The target was a bacterial acylphosphatase, a small enzyme that hydrolyses acyl phosphates. Its site for the binder, a 116-residue nanobody, was a largely helical surface bordered by loops.

Target sequence: MVKKRMKIRIYGRVQGVSYRFEARTMARYLGVKGLVKNMADGSVYAEAEAGEKALGGFVSWCRKGPDFARVERVETEEMPVQGDDVFDIKL

Starting nanobody: QLQLVESGGGLVQAGGSLRLSCTASGSVYAIGWFRQGPGKEREFVAVIFTRSGRTYYVDSVKGRFTISRDNAKNTLYLQMNSLKSEDTAVYYCAAYSTDNQSQNYWGKGTRVTVSS

All structures and outcomes here came from comparing computed predictions, and none was measured. Numbering runs sequentially along each chain and follows no antibody scheme.

In the starting model, target Tyr29 lay against binder Phe34, Phe44, Val47, Ala94 and Asn104, and hydrogen-bonded to the backbone of binder Gly32 and Trp33. Binder Phe49 and Tyr96 met the same helix, while binder Arg54 formed a salt bridge with target Asp67. Each round made one replacement in the working design, meaning the best sequence up to that point.

## Round 1: asparagine 104 to leucine

If binder asparagine 104 were changed to leucine, binding would probably be compromised. Asn104, late in the third binding loop (CDR3), had rested against target Tyr29 and hydrogen-bonded to its backbone. Leucine is similar in size but has no side-chain amide, so losing that bond was a plausible cause. The variant could not be placed reliably on the target, which left its contacts unknown.

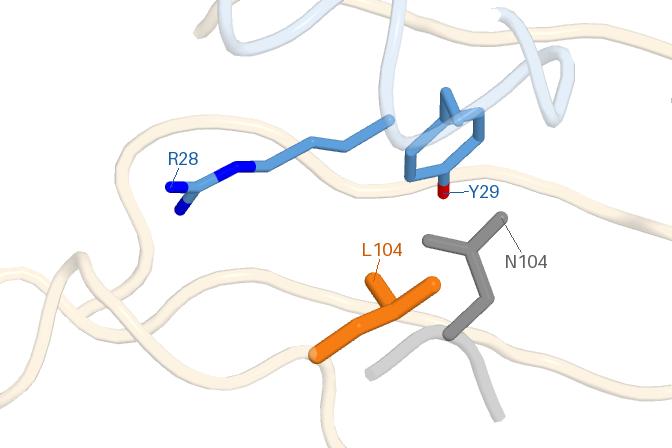
Asparagine 104 to leucine, with the old side chain in gray, the new one in orange, and target Arg28 and Tyr29 in blue. In every panel, a dashed line is a polar contact in that particular model; some don't hold up in repeat predictions, and the text doesn't count them.

## Round 2: phenylalanine 49 to valine

The phenylalanine 49 to valine variant was predicted to be a weaker binder than the working design. In the second binding loop (CDR2), Phe49 had covered target Glu22, Thr25 and Met26. No dependable arrangement emerged for the variant, but a short, branched valine probably could not span the helical surface that the ring had covered.

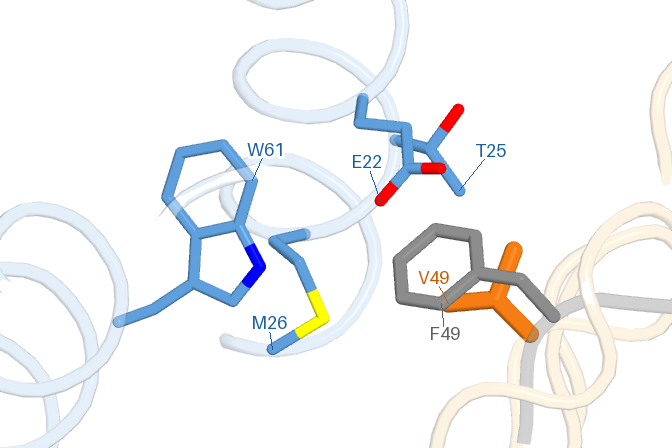
Phenylalanine 49 to valine, with target Glu22, Thr25, Met26 and Trp61.

## Round 3: tyrosine 56 to glycine

Changing tyrosine 56 to glycine, at the edge of the binder's CDR2, disfavored modelled binding. Tyr56 had lain against target Trp61 and Lys64 and formed hydrogen bonds with Glu22 and the backbone of Gly65. Glycine offers neither ring nor hydroxyl and also loosens the backbone. Any of these could have mattered, and the variant's position was too uncertain to tell them apart.

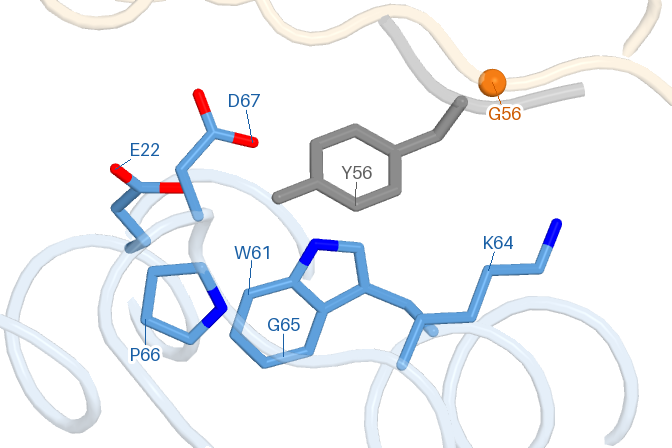
Tyrosine 56 to glycine, with target Glu22, Trp61 and Lys64 through Asp67.

## Round 4: asparagine 104 to isoleucine

Set against the working design, the predicted affinity of the asparagine 104 to isoleucine variant came out behind. Like leucine, isoleucine cannot reproduce the hydrogen bond to the backbone of target Tyr29. The model did not settle on a bound position, but the result suggested that a different hydrophobic shape was no substitute for the amide.

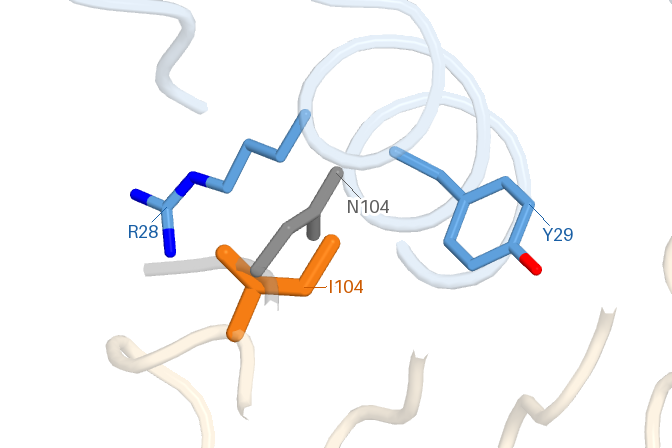
Asparagine 104 to isoleucine, beside target Arg28 and Tyr29.

## Round 5: asparagine 104 to tyrosine

Asparagine 104 to tyrosine on the binder sent computed binding down. Tyrosine can donate a hydrogen bond, but its hydroxyl sits at the end of a bulky ring, probably too far out to meet the backbone of target Tyr29 as asparagine had. There was no trustworthy complex in which to check this. The starting sequence remained the working design.

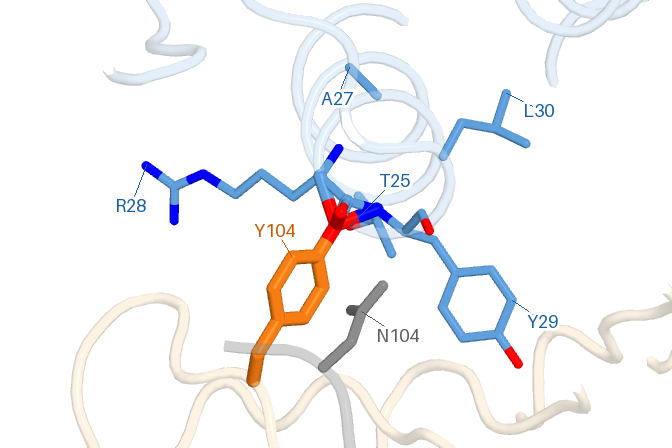
Asparagine 104 to tyrosine, with target Thr25 and Ala27 through Leu30.

## Round 6: serine 102 to arginine

What serine 102 to arginine did to predicted binding was strengthen it greatly. Ser102, in the binder's CDR3, had made no consistent contact with the target. Arg102 formed a hydrogen bond to target Lys33 through its own backbone, and neighboring binder Gln101 came to rest against target Arg28.

Since the new bond did not use the side chain, arginine may have helped by settling the loop against the target. Its positive charge would also suit the nearby target Asp85. The replacement was carried forward.

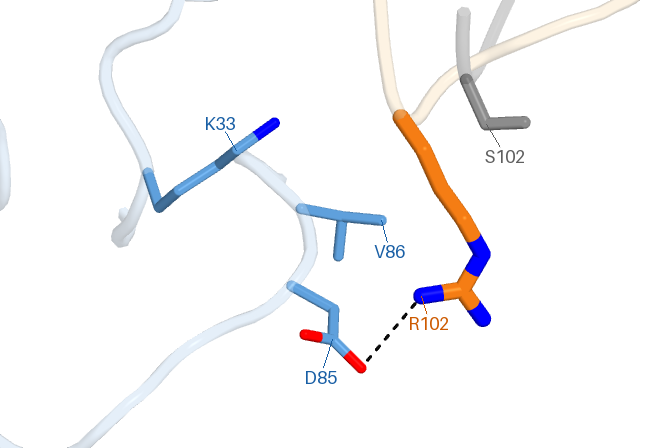
Serine 102 to arginine, with the old binder laid onto the new pose, near target Lys33, Asp85 and Val86.

## Round 7: isoleucine 31 to methionine

If binder isoleucine 31 were changed to methionine, binding would be expected to suffer relative to the new working design. At the end of the first binding loop (CDR1), either residue only grazed target Tyr29, and the differences lay elsewhere. Binder Phe44 gained contact with target Met26, but binder Ala94 left target Tyr29, Gln101 lost its packing against target Arg28, and Arg102 lost its bond to target Lys33. The branched isoleucine may have supported CDR3 in a way that flexible methionine did not.

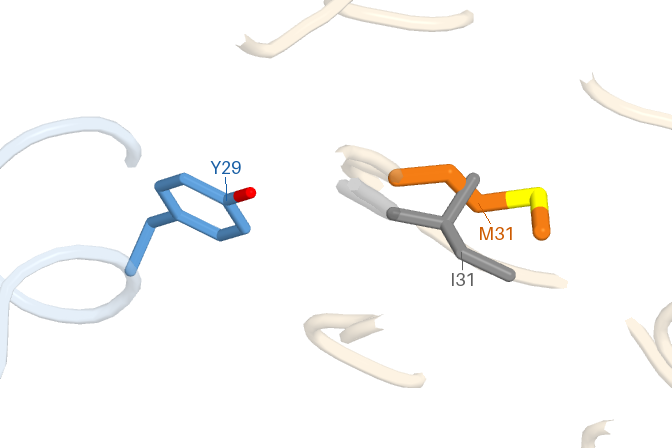
Isoleucine 31 to methionine, beside target Tyr29.

## Round 8: asparagine 104 to leucine, with Arg102

The asparagine 104 to leucine variant, now made alongside Arg102, was predicted to be a far weaker binder than the working design. Leu104 still lay against target Tyr29 but made no hydrogen bond to its backbone. Binder Tyr96 also lost its bond to target Arg28, Gln101 its packing there, and Arg102 its bond to target Lys33.

New contacts from the binder's own Tyr29 to target Thr25, and from binder Tyr56 to target Lys64 and Gly65, did not compensate. The asparagine's hydrogen bond appeared to anchor much of CDR3.

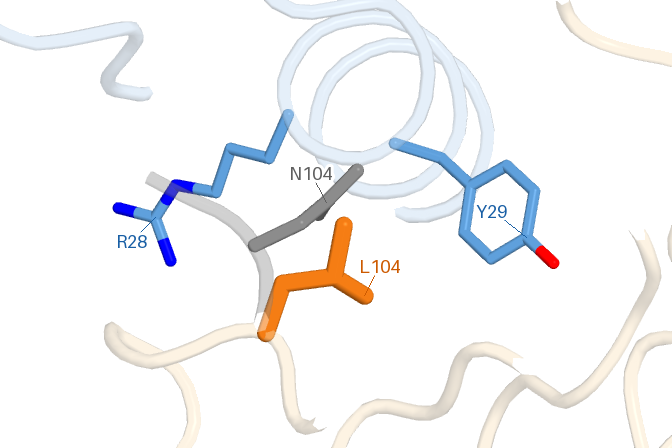
Asparagine 104 to leucine, with target Arg28 and Tyr29.

## Round 9: glutamine 101 to glutamate

Glutamine 101 to glutamate, within the binder's CDR3, had a roughly neutral influence on modelled binding. Glu101 kept the packing against target Arg28 but lost the glutamine's hydrogen bond to it, and brought a negative charge close to target Asp88. Binder Ala94 also slipped off target Tyr29. Attraction to the arginine may have offset these costs. The working design kept Gln101.

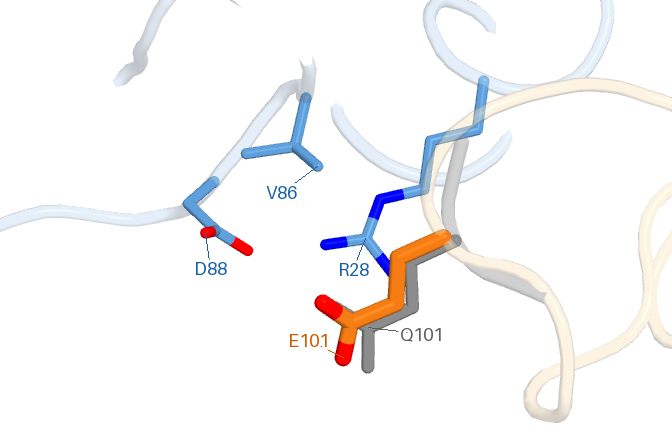
Glutamine 101 to glutamate, with target Arg28, Val86 and Asp88.

## Round 10: glycine 32 to leucine

The computed affinity of the glycine 32 to leucine variant came out far behind that of the working design. Binder Gly32, on the strand following CDR1, had hydrogen-bonded to target Tyr29 through its backbone. Having no side chain probably left room for the tyrosine to approach, and leucine would fill that space. This remained an inference, since the variant had no well-defined placement.

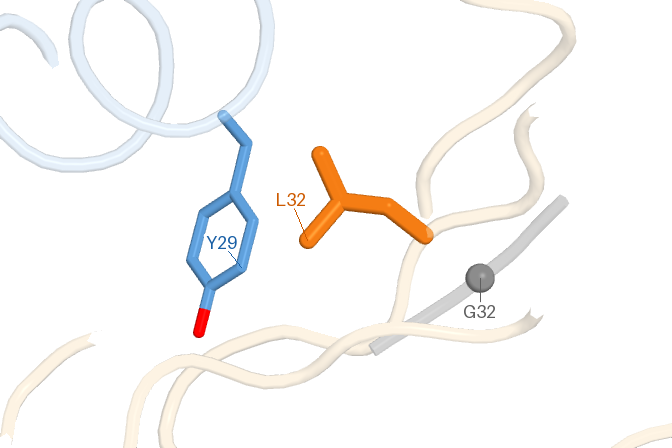
Glycine 32 to leucine, beside target Tyr29.

## Round 11: tyrosine 96 to aspartate

With tyrosine 96 to aspartate on the binder, predicted binding was sharply down. Tyr96, early in CDR3, had pressed against target Thr25 and Arg28 and hydrogen-bonded to the latter. Aspartate might seem a natural partner for arginine, but it has much less reach and surface than tyrosine. Its contacts could not be resolved, though charge alone seemed unable to stand in for the ring.

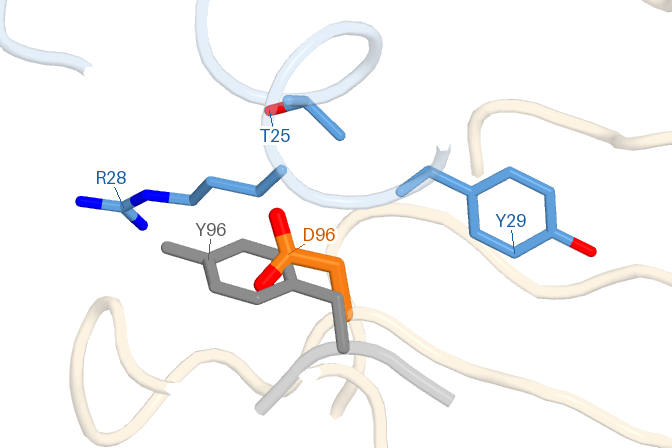
Tyrosine 96 to aspartate, with target Thr25, Arg28 and Tyr29.

## Round 12: valine 47 to leucine

What valine 47 to leucine did to expected binding was weaken it severely. Binder Val47, on the strand leading into CDR2, had fitted against target Met26 and Tyr29. Leucine is also hydrophobic, but it is a carbon larger and branches farther out. The prediction gave no reliable complex, and the likeliest reading was a space too snug for that change of shape.

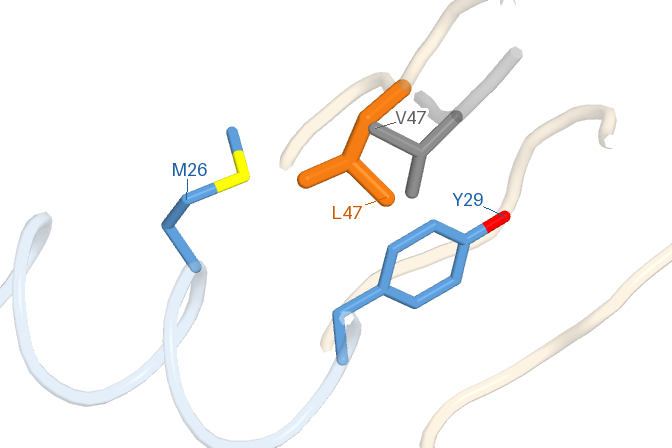
Valine 47 to leucine, with target Met26 and Tyr29.

## Round 13: glutamine 101 to leucine

If binder glutamine 101 were changed to leucine, binding would probably be impaired. Glutamine had both lain along target Arg28 and hydrogen-bonded to it, whereas leucine hardly reached it. Glutamate had given up the same bond at no clear cost, so the penalty more likely came from lost packing or from a nonpolar group among charged neighbors.

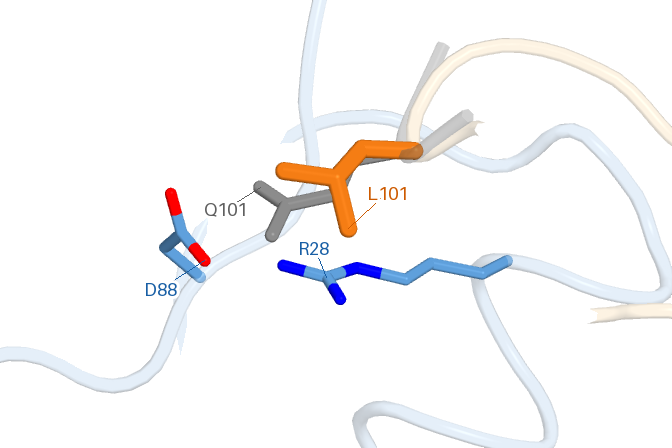
Glutamine 101 to leucine, with target Arg28 and Asp88.

## Round 14: arginine 102 to glutamate

The arginine 102 to glutamate variant was modelled as a weaker binder than the working design. The backbone hydrogen bond to target Lys33 gave way to a glancing contact. Binder Gln101 lost its packing against target Arg28, and binder Arg54 lost a bond to the backbone of target Gly65. Although glutamate could in principle pair with the lysine, repulsion from target Asp85 may have displaced the loop.

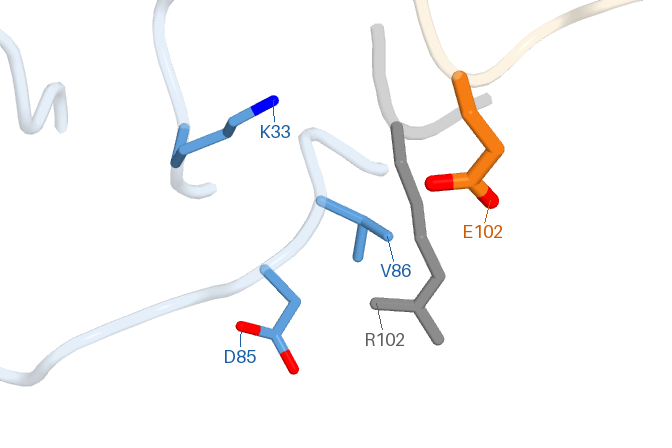
Arginine 102 to glutamate, with target Lys33, Asp85 and Val86.

## Round 15: glycine 32 to methionine

Glycine 32 to methionine, within the nanobody's binding face, strongly disfavored predicted binding. The variant could not be positioned with any certainty, so the fate of the backbone bond to target Tyr29 was unknown. Methionine bends more readily than leucine yet also fared badly, which pointed to a lack of room at this position.

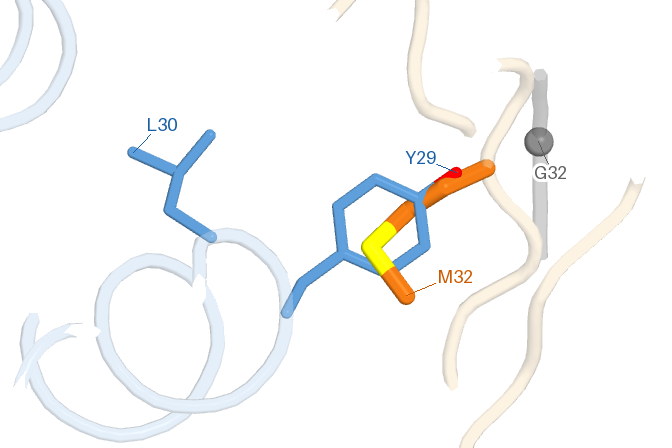
Glycine 32 to methionine, with the variant laid onto the earlier design's pose, beside target Tyr29 and Leu30.

## Round 16: threonine 98 to proline

Set against the working design, the predicted affinity of the threonine 98 to proline variant came out ahead. Neither residue at this CDR3 position made lasting contact with the target, and binder Ala94 lost its packing against target Tyr29, so the contacts did not explain the gain. Proline restricts the backbone and may have favored the loop's bound shape. Pro98 joined Arg102 in the working design.

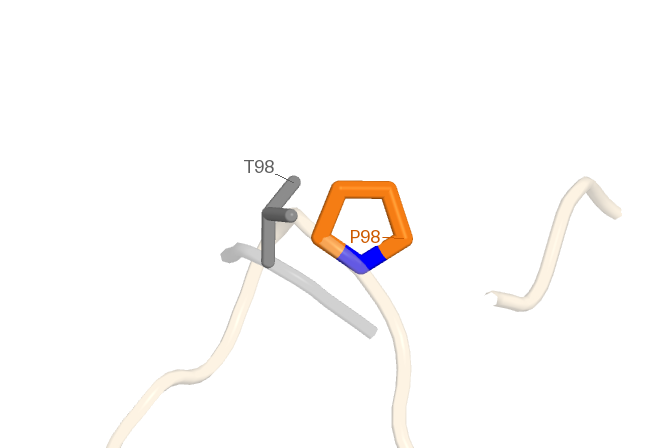
Threonine 98 to proline, with no target residue close enough to be drawn.

## Round 17: glutamine 103 to asparagine

Glutamine 103 to asparagine on the binder moved computed binding up. Gln103 had no stable partner on the target, and Asn103 only brushed target Lys33, while binder Asn104 lost its packing against target Tyr29. These changes did not account for the improvement, although the shorter amide may have suited the local turn of CDR3. The replacement was kept.

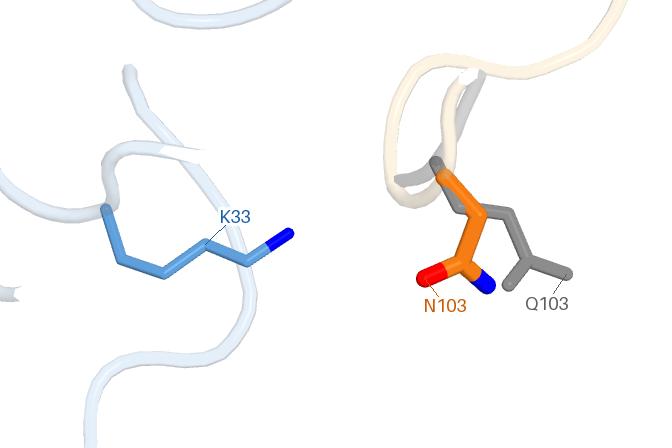
Glutamine 103 to asparagine, beside target Lys33.

## The resulting design and the target's preferences

The best design overall combined serine 102 to arginine, threonine 98 to proline and glutamine 103 to asparagine. It ranked far above the start in predicted binding, and its interface was modelled with confidence.

Final nanobody: QLQLVESGGGLVQAGGSLRLSCTASGSVYAIGWFRQGPGKEREFVAVIFTRSGRTYYVDSVKGRFTISRDNAKNTLYLQMNSLKSEDTAVYYCAAYSPDNQRNNYWGKGTRVTVSS

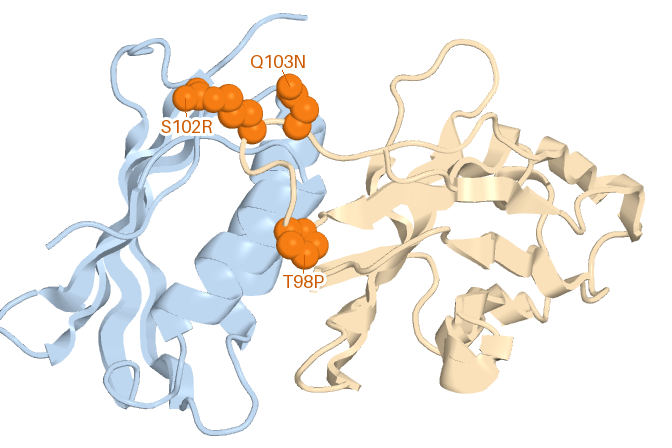
The whole final complex, with the target in pale blue, the binder in pale orange and the side chains that differ from the start as orange spheres.

The predictions favored a binder that fitted closely around target Tyr29 and its helix. That meant glycine at binder position 32, a compact valine at 47, and aromatic rings at 49 and 96, with Tyr56 reaching target Glu22 and Trp61. Binder Asn104, bonded to the backbone of target Tyr29, outranked leucine, isoleucine and tyrosine. Binder Phe34, Phe44 and Arg54 also lined the interface but were never varied.

All the predicted gains came in CDR3. The largest step came from binder Arg102, which in the final model kept its backbone bond to target Lys33, formed a salt bridge with Asp85 and lay against Val86. Binder Pro98 and Asn103 were favored despite little or no direct contact, and position 101 did best with glutamine or glutamate lying along target Arg28.

The predictions argued against added bulk at binder positions 32 and 47, methionine at 31, small residues in place of the rings at 49, 56 and 96, hydrophobic side chains at 101 and 104, and a negative charge at 102.